# Design review: a minibinder against a bacterial diguanylate cyclase

The target is a bacterial diguanylate cyclase, or possibly one domain of it.

Target sequence: MFALGVLWGSISRVMVVGGAMDIELQKLSYDDLAFEADRARRYEAHLSILMVDIDGLGLINERLGKDAGDYVLGEVANVLRSNTRKIDCFGSWEGKDFILVSVDHNVFGSIAMAEKLKRVIARHKFEWEGRPCKVTCSIGVARGMPQNDTQISQLVATAKYAVARAISAGGNRVEYVD

Starting binder sequence: MKYEEYGSGIKYAVKLMKKYLKEKVGIDNPDLDDLGEAVERAFEAAEDDDSFDTEEAMKKEYEKQYYEIRQ

Structure prediction before any mutation:
């Protein structure tokens, strides 16, 4: 029983093996980022932030209903978690974004991870009510060595800006702001 | 794929690769489409291999992929 087979709920605790799951996604806070930034400083490494936004989620909600949008959110969360390292800090961030936080020495690794996540989402077979559903994401990458809470907040803002650029360029795209 | 169609992540990696080729190998004006493909191949090679955790390891892989594309 890997990460798939455990459901959390107030009424029942159901073990479901194989297939798509409701995953309770950790909501990350600035305290989580501060902890990771402190780790990065101790290892003399950069803090990397990947901000992931689902392309056209609002349109999916409008055309297929809220339940379809919720399905897409859950499925994307599953795919992202399956394709990130256990030592990375992964969770939800404000609204309907996902955030991946890494301590690394290698800018290529952060960009390569973002490209991988974009690819695996684009290639994943989403289905809603027996019909194929094409889903892509836009990913913003920011890296730095933040020394305080203000600089952590600035790094998050940079990652959000990078996502906005990816969306503006048509989505299904990785943008990096140096 | 054409260089201009890449996002800024791959373009940044191409910029670093271009600098590395000039400084360490002596190549001044590489084809940017070839560099983009080399970067993509290097990223794919690194997906399941922790040996690419350093910037230097990735640069060596970029160089390897670049020469393979040009053969």
């Amino acid at each position: 029983m890997f990460a798939l087979g455990v459901l959390w709920g107030s009424i029942s605790r159901v073990m479901v093996v194989g297939g798509a799951m409701d995953i309770e996604l950790q909501k990350l806070s600035y305290d989580d980022l501060a902890f990771e930034a402190d780790r990065a400083r101790r290892y003399e490494a950069h803090l990397s932030i990947l901000m992931v936004d689902i392309d056209g989620l609002g349109l999916i909600n409008e055309r297929l209903g809220k339940d379809a949008g919720d399905y897409v959110l859950g499925e994307v969360a599953n795919v992202l978690r399956s394709n990130t390292r256990k030592i990375d800090c992964f969770g939800s961030w404000e609204g309907k974004d996902f955030i991946l936080v890494s301590v690394d020495h290698n800018v290529f690794g952060s960009i390569a991870m973002a490209e991988k996540l974009k690819r695996v989402i684009a290639r994943h077979k989403f289905e809603w009510e027996g019909r194929p559903c094409k889903v892509t994401c836009s990913i913003g990458v920011a890296r730095g060595m933040p020394q305080n809470d203000t600089q952590i907040s600035q790094l998050v803002a940079t990652a959000k800006y990078a996502v906005a650029r990816a969306i503006s360029a048509g989505g299904n795209r990785v943008e990096y702001v140096d | 794929m054409k260089y201009e169609e890449y996002g800024s992540g791959i373009k940044y990696a191409v910029k670093l690769m271009k600098k590395y080729l000039k400084e360490k190998v002596g190549i001044d004006n590489p084809d940017l489409d070839d560099l983009g493909e080399a970067v993509e191949r290097a990223f794919e090679a690194a997906e399941d291999d922790d040996s690419f955790d350093t910037e230097e390891a990735m640069k060596k892989e970029y160089e390897k992929q670049y020469y393979e594309i040009r053969q």

The site combines a hydrophobic patch, around target Val107, Phe108, Ile111 and Ala112, with the charged helix residues Glu115, Lys116 and Arg119 and a strand running from Arg173 to Tyr176. All three binder helices meet the patch, while the opening loop and the start of helix 1 meet the strand. Residues numbered above 100 belong to the target, and all others named here belong to the binder.

All structures and changes in binding are computed, not measured. Each candidate is built on the template, meaning the best design so far.

## Serine in place of Gly7

Binder Gly7, in the loop before helix 1, only grazes target Arg173, Val174 and Glu175. The complex with serine here is predicted to be looser than with the template.

Ser7 hydrogen-bonds to Glu115 and the Val174 backbone and rests against Arg173. Binder Glu47 gains a backbone hydrogen bond to Lys116, but Ser8 loses its own to Glu175. A side chain at position 7 may disturb the loop's fit against the strand. Glycine stays.

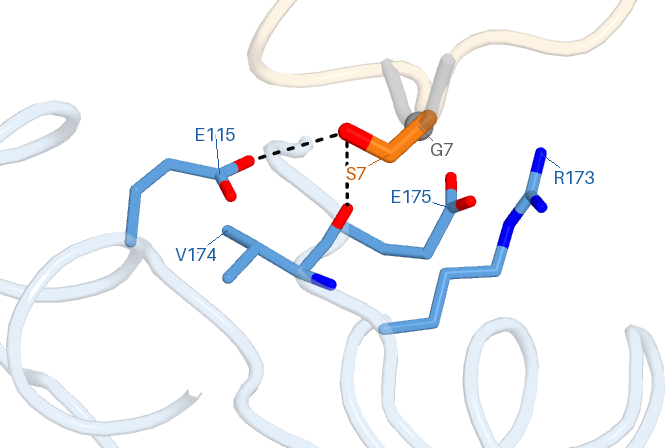
Serine (orange) in place of Gly7 (gray), with target Glu115, Arg173, Val174 and Glu175 in blue. Only one of the repeated predictions is pictured each time, with dashes for its possible hydrogen bonds; the text follows the consensus of the predictions, so the two can differ.

## Tryptophan in place of Gly7, aspartate in place of Glu47, arginine in place of Tyr62

Gly7 skims the target strand. Glu47, in the loop after helix 2, lies against target Lys116 and forms a salt bridge with Arg119, while Tyr62 in helix 3 meets Phe108. With these mutations together, predicted affinity drops sharply.

The binder cannot be placed reliably, so no single mutation can be blamed. Bulk beside the strand and charge beside Phe108 are both plausible costs. The template is unchanged.

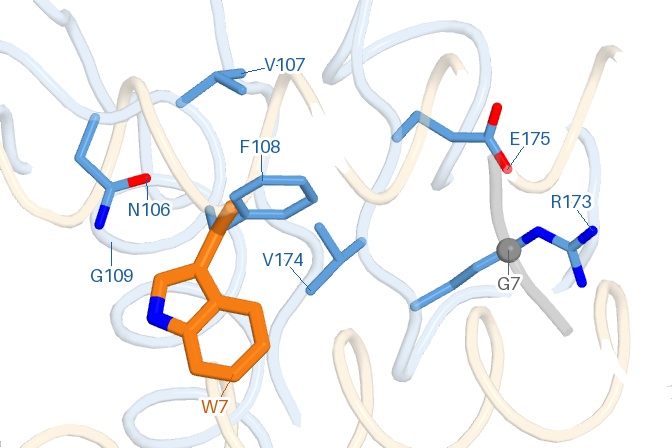
Tryptophan in place of Gly7, with the candidate laid onto the earlier pose near target Phe108 and Arg173 to Glu175.

## Lysine in place of Tyr12

Tyr12, in binder helix 1, lies across target Val107, Ile111, Tyr176 and Asp178. It would seem that lysine leaves predicted affinity about where it was.

Lys12 still touches Val107, Ile111 and Tyr176 and forms a salt bridge with Asp178. Elsewhere, the binder's Glu5 backbone bonds to Arg173, and Glu44 pairs with Arg123. These polar gains may offset the loss of the ring. The mutation is not carried forward.

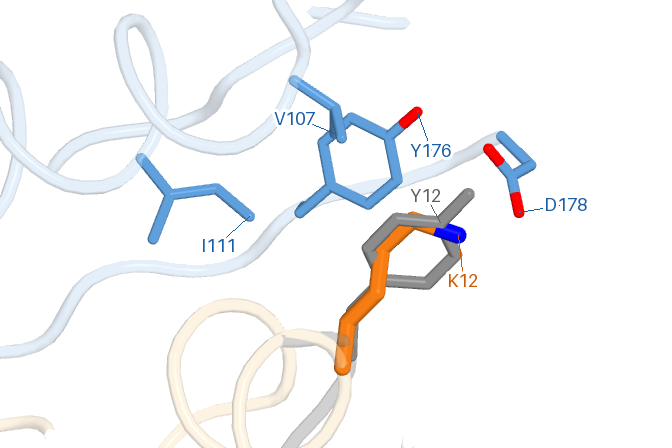
Lysine in place of Tyr12, with target Val107, Ile111, Tyr176 and Asp178.

## Alanine in place of Gly7

This mutation adds just a methyl group where binder Gly7 brushes the target strand. The alanine variant's affinity is estimated to be far lower than the template's.

No dependable pose emerges. Since serine also does poorly, the position probably has little room or needs a backbone conformation that favors glycine, which is retained.

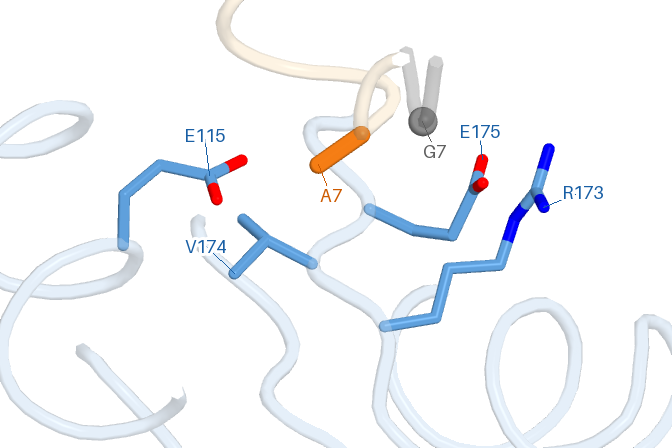
Alanine in place of Gly7, overlaid on the earlier pose beside target Glu115, Arg173, Val174 and Glu175.

## Tryptophan in place of Tyr6, glutamine in place of Thr54, tryptophan in place of Glu55

In the binder's loops, Tyr6 bonds through its backbone to target Arg173, and Thr54 scarcely reaches Asn106. Glu55, in helix 3, rests on Phe108. For binding to the target, this combination is predicted to be strongly detrimental.

The pose is too uncertain to read contacts from. The larger side chains may crowd the interface, but their effects cannot be separated. None is kept.

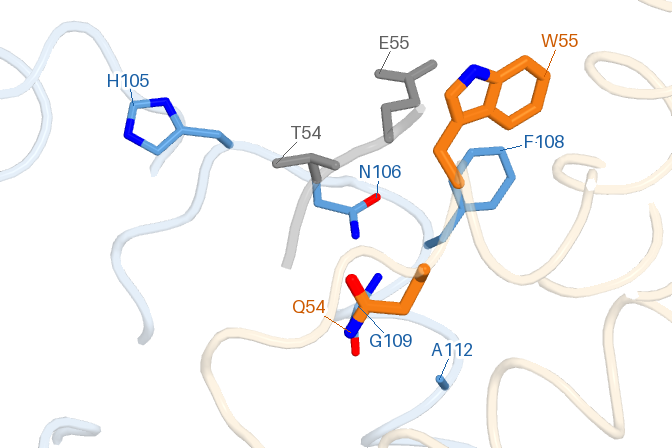
Tryptophan in place of Glu55 and glutamine in place of Thr54, overlaid on the earlier pose near target His105, Asn106 and Phe108.

## Asparagine in place of Glu44

Glu44, in binder helix 2, makes only glancing contact with target Arg119. Carrying asparagine here, the binder is expected to underperform the template.

Asn44 hydrogen-bonds to Arg119, but the negative charge is gone. Attraction to this basic stretch of the target is probably worth more than a neutral hydrogen bond. Glutamate stays.

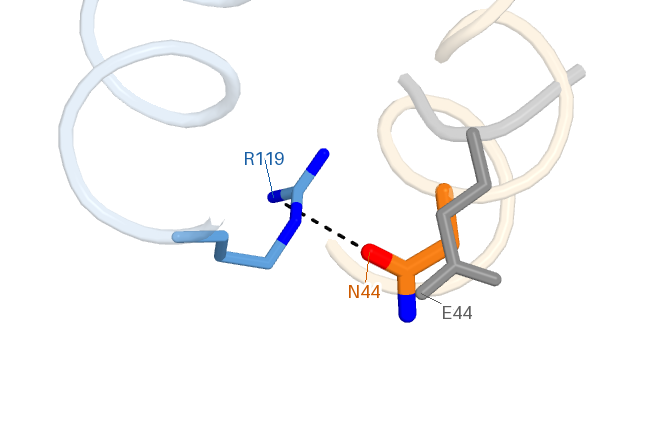
Asparagine in place of Glu44, with target Arg119.

## Aspartate in place of Glu47

Binder Glu47 leans on target Lys116 and pairs with Arg119. In the model, the complex bearing the shorter acid is likely tighter than with the template.

Asp47 keeps both interactions, and nearby Glu44 now forms salt bridges with target Arg119 and Arg123. Shortening the side chain may let both acids settle against the basic residues. This candidate becomes the template, with a mutation whose benefit was hidden in the earlier combination.

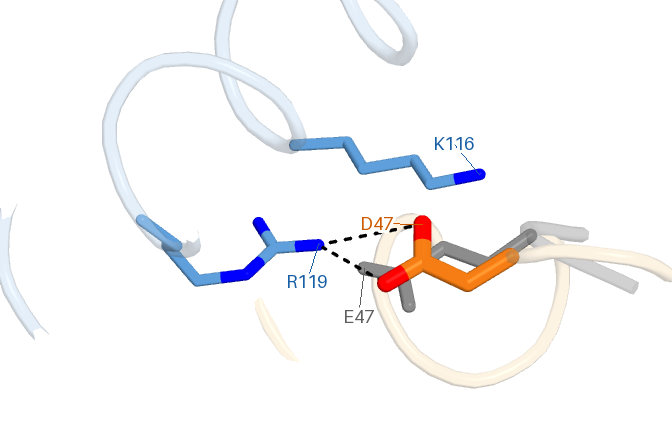
Aspartate in place of Glu47, with target Lys116 and Arg119.

## Serine in place of Gly7, on the Asp47 template

Gly7 still sits lightly against target Arg173, Val174 and Glu175. With serine in this setting, affinity is expected to decrease steeply.

Ser7 again touches Arg173 and bonds to Glu115 and the Val174 backbone. Nothing is lost elsewhere, so the contacts do not explain the result, though strain in the loop could. The mutation is dropped.

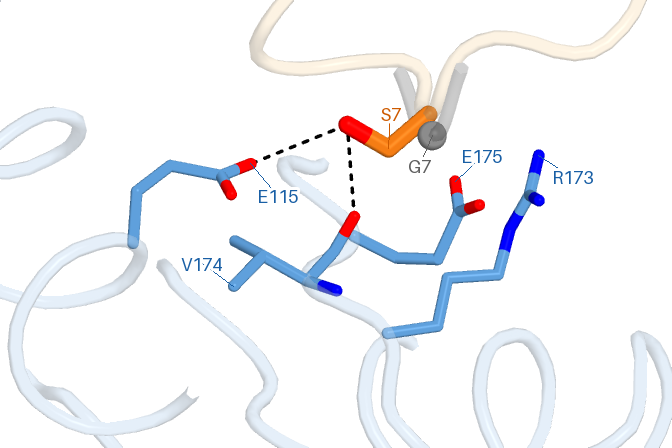
Serine in place of Gly7, with target Glu115, Arg173, Val174 and Glu175.

## Glutamate in place of Ile10, lysine in place of Glu55, proline in place of Lys59

Ile10, in binder helix 1, contacts target Glu115. In helix 3, Glu55 meets Asn106 and Phe108, and Lys59 also meets Phe108. These mutations would seem to leave computed affinity much lower.

The model settles on no clear binding position. Glu10 could be repelled by Glu115, and proline could distort helix 3, but neither effect is isolated from the other or from the charge reversal at position 55. The template stands.

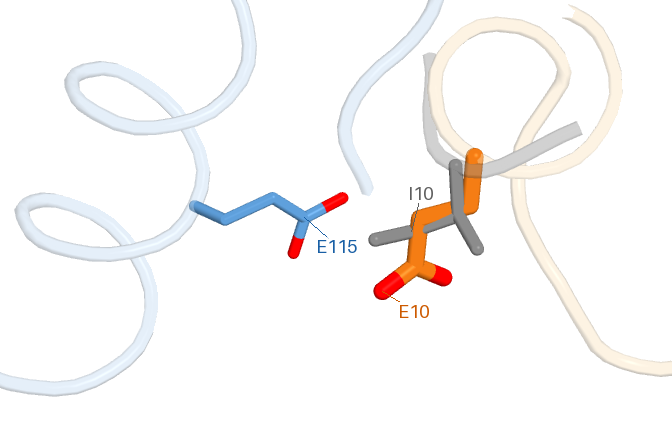
Glutamate in place of Ile10, with target Glu115.

## Phenylalanine in place of Tyr12

This mutation removes the hydroxyl from the binder ring that covers target Val107, Ile111, Tyr176 and Asp178. The variant's affinity is estimated to be close to the template's.

Phe12 keeps the hydrophobic contacts but leaves Asp178, and binder Glu44 loses its salt bridge to Arg119. The hydroxyl appears to contribute little. The template keeps tyrosine.

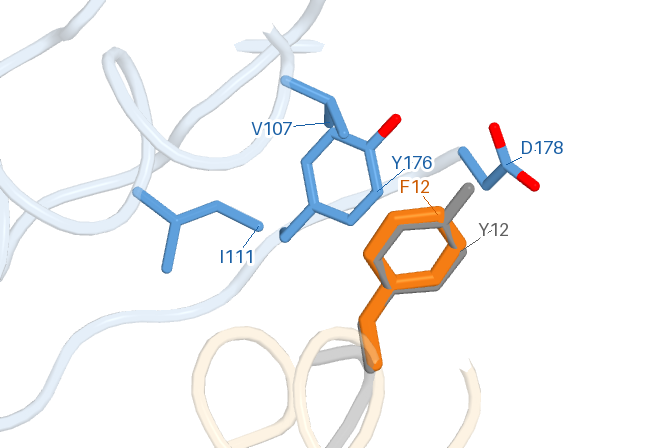
Phenylalanine in place of Tyr12, with target Val107, Ile111, Tyr176 and Asp178.

## Phenylalanine in place of Tyr62

Tyr62, in binder helix 3, sits against target Phe108. For binding, removing its hydroxyl is predicted to be highly beneficial.

Phe62 meets the same ring, and Glu44 loses its salt bridge to Arg119, so the contacts alone do not account for the gain. One possibility is that a fully nonpolar ring avoids the cost of burying a hydroxyl beside Phe108. Phe62 joins Asp47 in the template.

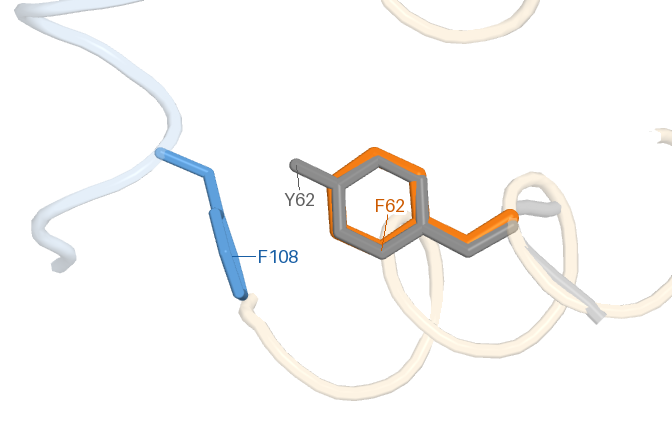
Phenylalanine in place of Tyr62, with target Phe108.

## Leucine in place of Phe43

Phe43 reaches from binder helix 2 across target Ile111, Ala112 and Glu115. The binder carrying leucine is predicted to fall far short of the template.

Leu43 reaches only Ala112. Binder Met17 gains contact with Phe108, apparently without making up the difference. The broad ring probably covers the target helix in a way that leucine cannot. Phe43 stays.

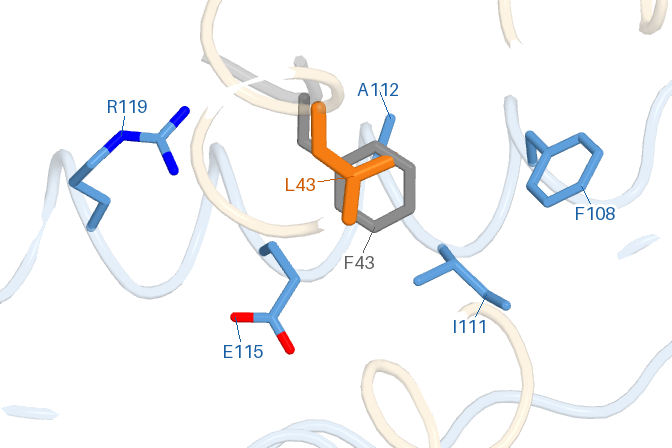
Leucine in place of Phe43, with target Phe108, Ile111, Ala112, Glu115 and Arg119.

## Serine in place of Gly7, on the Asp47 and Phe62 template

Here too, binder Gly7 has only faint contact with the target strand. The modelled complex with serine is likely looser than with the template.

Ser7 makes the same contacts as before, while Ser8 loses its backbone bond to target Glu175 and Tyr12 leaves Asp178. In every setting tried, serine's added hydrogen bonds seem not to repay the cost of fitting a side chain here. Glycine remains.

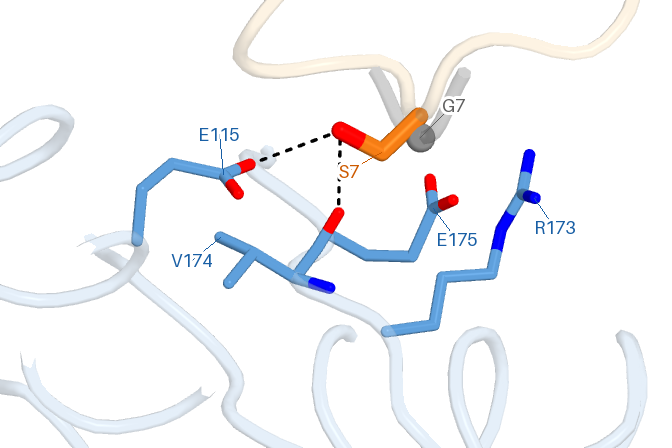
Serine in place of Gly7, beside target Glu115, Arg173, Val174 and Glu175.

## Aspartate in place of Glu5

Glu5, in the binder's opening loop, hydrogen-bonds through its backbone to target Arg173. With aspartate here, predicted affinity more or less stays put.

Asp5 makes the same bond, and a backbone interaction plausibly depends little on side-chain length. The mutation is not adopted.

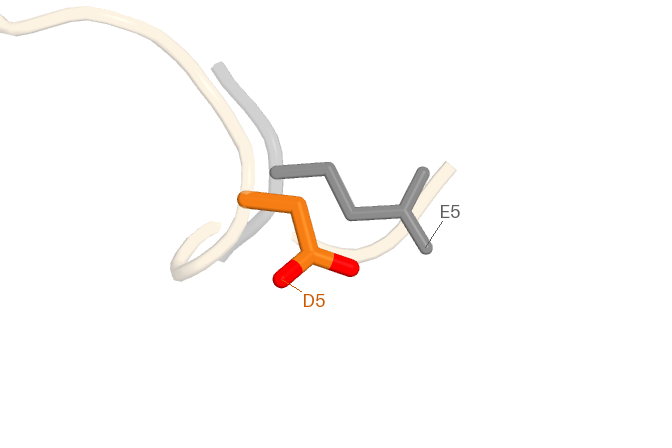
Aspartate in place of Glu5, with no target residue near enough to be drawn.

## Alanine in place of Gly9, phenylalanine in place of Tyr12, tyrosine in place of Lys59

In binder helix 1, Gly9 hardly reaches target Ile111, Val174 and Tyr176, while Tyr12 covers Val107, Ile111, Tyr176 and Asp178. Lys59, in helix 3, flanks Phe108. It would seem that these mutations leave predicted affinity higher.

Ala9 nestles against Ile111 and Val174, and its backbone hydrogen-bonds to that of Val174. Phe12 keeps tyrosine's partners, Tyr59 rests on Phe108, and binder Glu55 gains a bond to the Val107 backbone.

Alanine may fill a small gap and steady the helix, and tyrosine may suit Phe108 better than lysine does. Phe12 alone made little difference on an earlier template, which points toward the other two mutations without isolating either. All three enter the template.

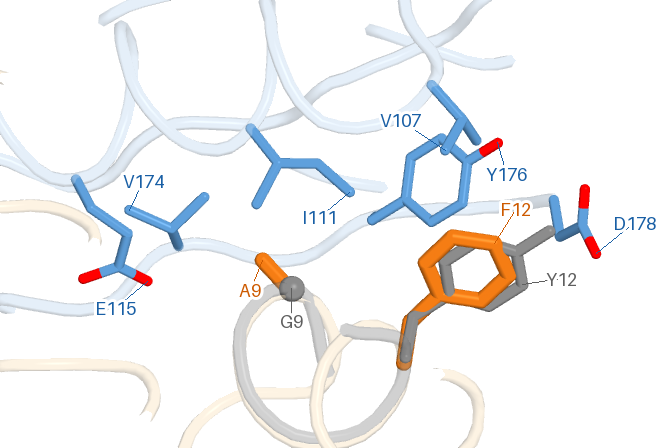
Phenylalanine in place of Tyr12 and alanine in place of Gly9, with target Val107, Ile111, Val174, Tyr176 and Asp178.

## Isoleucine in place of Phe12

Binder Phe12 spans target Val107, Ile111, Tyr176 and Asp178. The isoleucine variant's affinity is estimated to be lower than the template's.

Ile12 retains only Tyr176. The hydrogen bonds from binder Ser8 to Arg165 and from Ala9 to Val174 disappear, as does the contact of Phe43 with Glu115. Tyrosine, phenylalanine and lysine all reach Val107 and Ile111, so reach probably matters more here than hydrophobicity alone. Phe12 is retained.

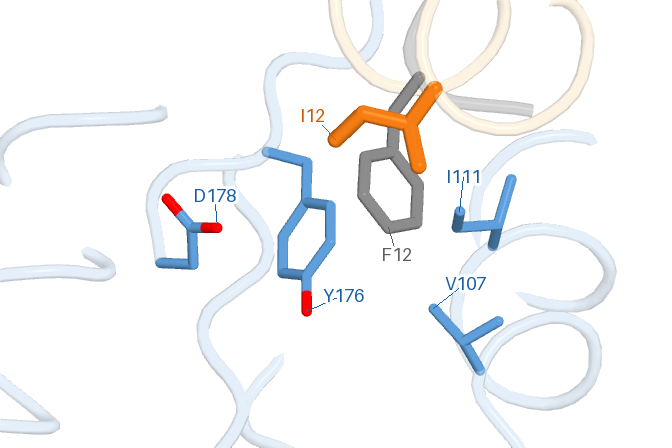
Isoleucine in place of Phe12, with target Val107, Ile111, Tyr176 and Asp178.

## Glutamine in place of Ser8

Ser8, at the start of binder helix 1, hydrogen-bonds to target Arg165, Glu175 and the Tyr176 backbone, and its own backbone also bonds to Glu175. For binding, glutamine here is predicted to be severely detrimental.

Gln8 keeps only the backbone bond, and neighboring Ala9 loses its bond to Val174. Glutamine is probably too long to put its polar group where serine's hydroxyl sits. Serine stays.

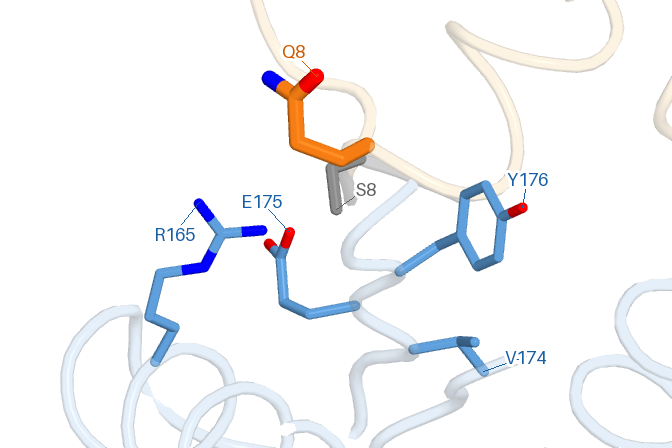
Glutamine in place of Ser8, with target Arg165, Val174, Glu175 and Tyr176.

## The resulting design

The best design has alanine in place of Gly9, phenylalanine in place of Tyr12, aspartate in place of Glu47, tyrosine in place of Lys59 and phenylalanine in place of Tyr62. It is predicted to bind far better than the starting binder, and its interface is modelled with confidence.

Final binder sequence: MKYEEYGSAIKFAVKLMKKYLKEKVGIDNPDLDDLGEAVERAFEAADDDDSFDTEEAMYKEFEKQYYEIRQ

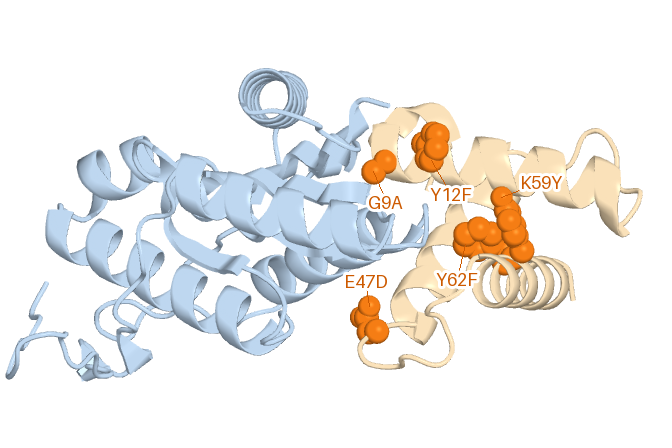
The whole final complex, with the target in pale blue, the binder in pale orange and the side chains that differ from the start as orange spheres.

## What this target wants from a binder

The predictions favor a largely nonpolar enclosure for target Phe108, built from binder Ala13, Leu16, Phe43, Met58, Tyr59 and Phe62, with Glu55 alongside. Phenylalanine is strongly preferred to tyrosine at position 62 and to leucine at 43. Position 12 does best with a side chain long enough to reach target Val107 and Ile111.

Along the target strand, they favor small residues that permit close backbone hydrogen bonding: glycine at binder position 7, serine at 8 and, though tested only in combination, alanine at 9. Opposite target Lys116, Arg119 and Arg123 they favor acids, with glutamate at 44 and aspartate at 47, joined in the final model by Asp48.

The predictions argue against a side chain at position 7, a long one at 8, shorter aliphatic residues at 12 or 43, and loss of the charge at 44. An added hydrogen bond is not enough to recommend a mutation here, since both Ser7 and Asn44 gain such bonds while lowering predicted affinity.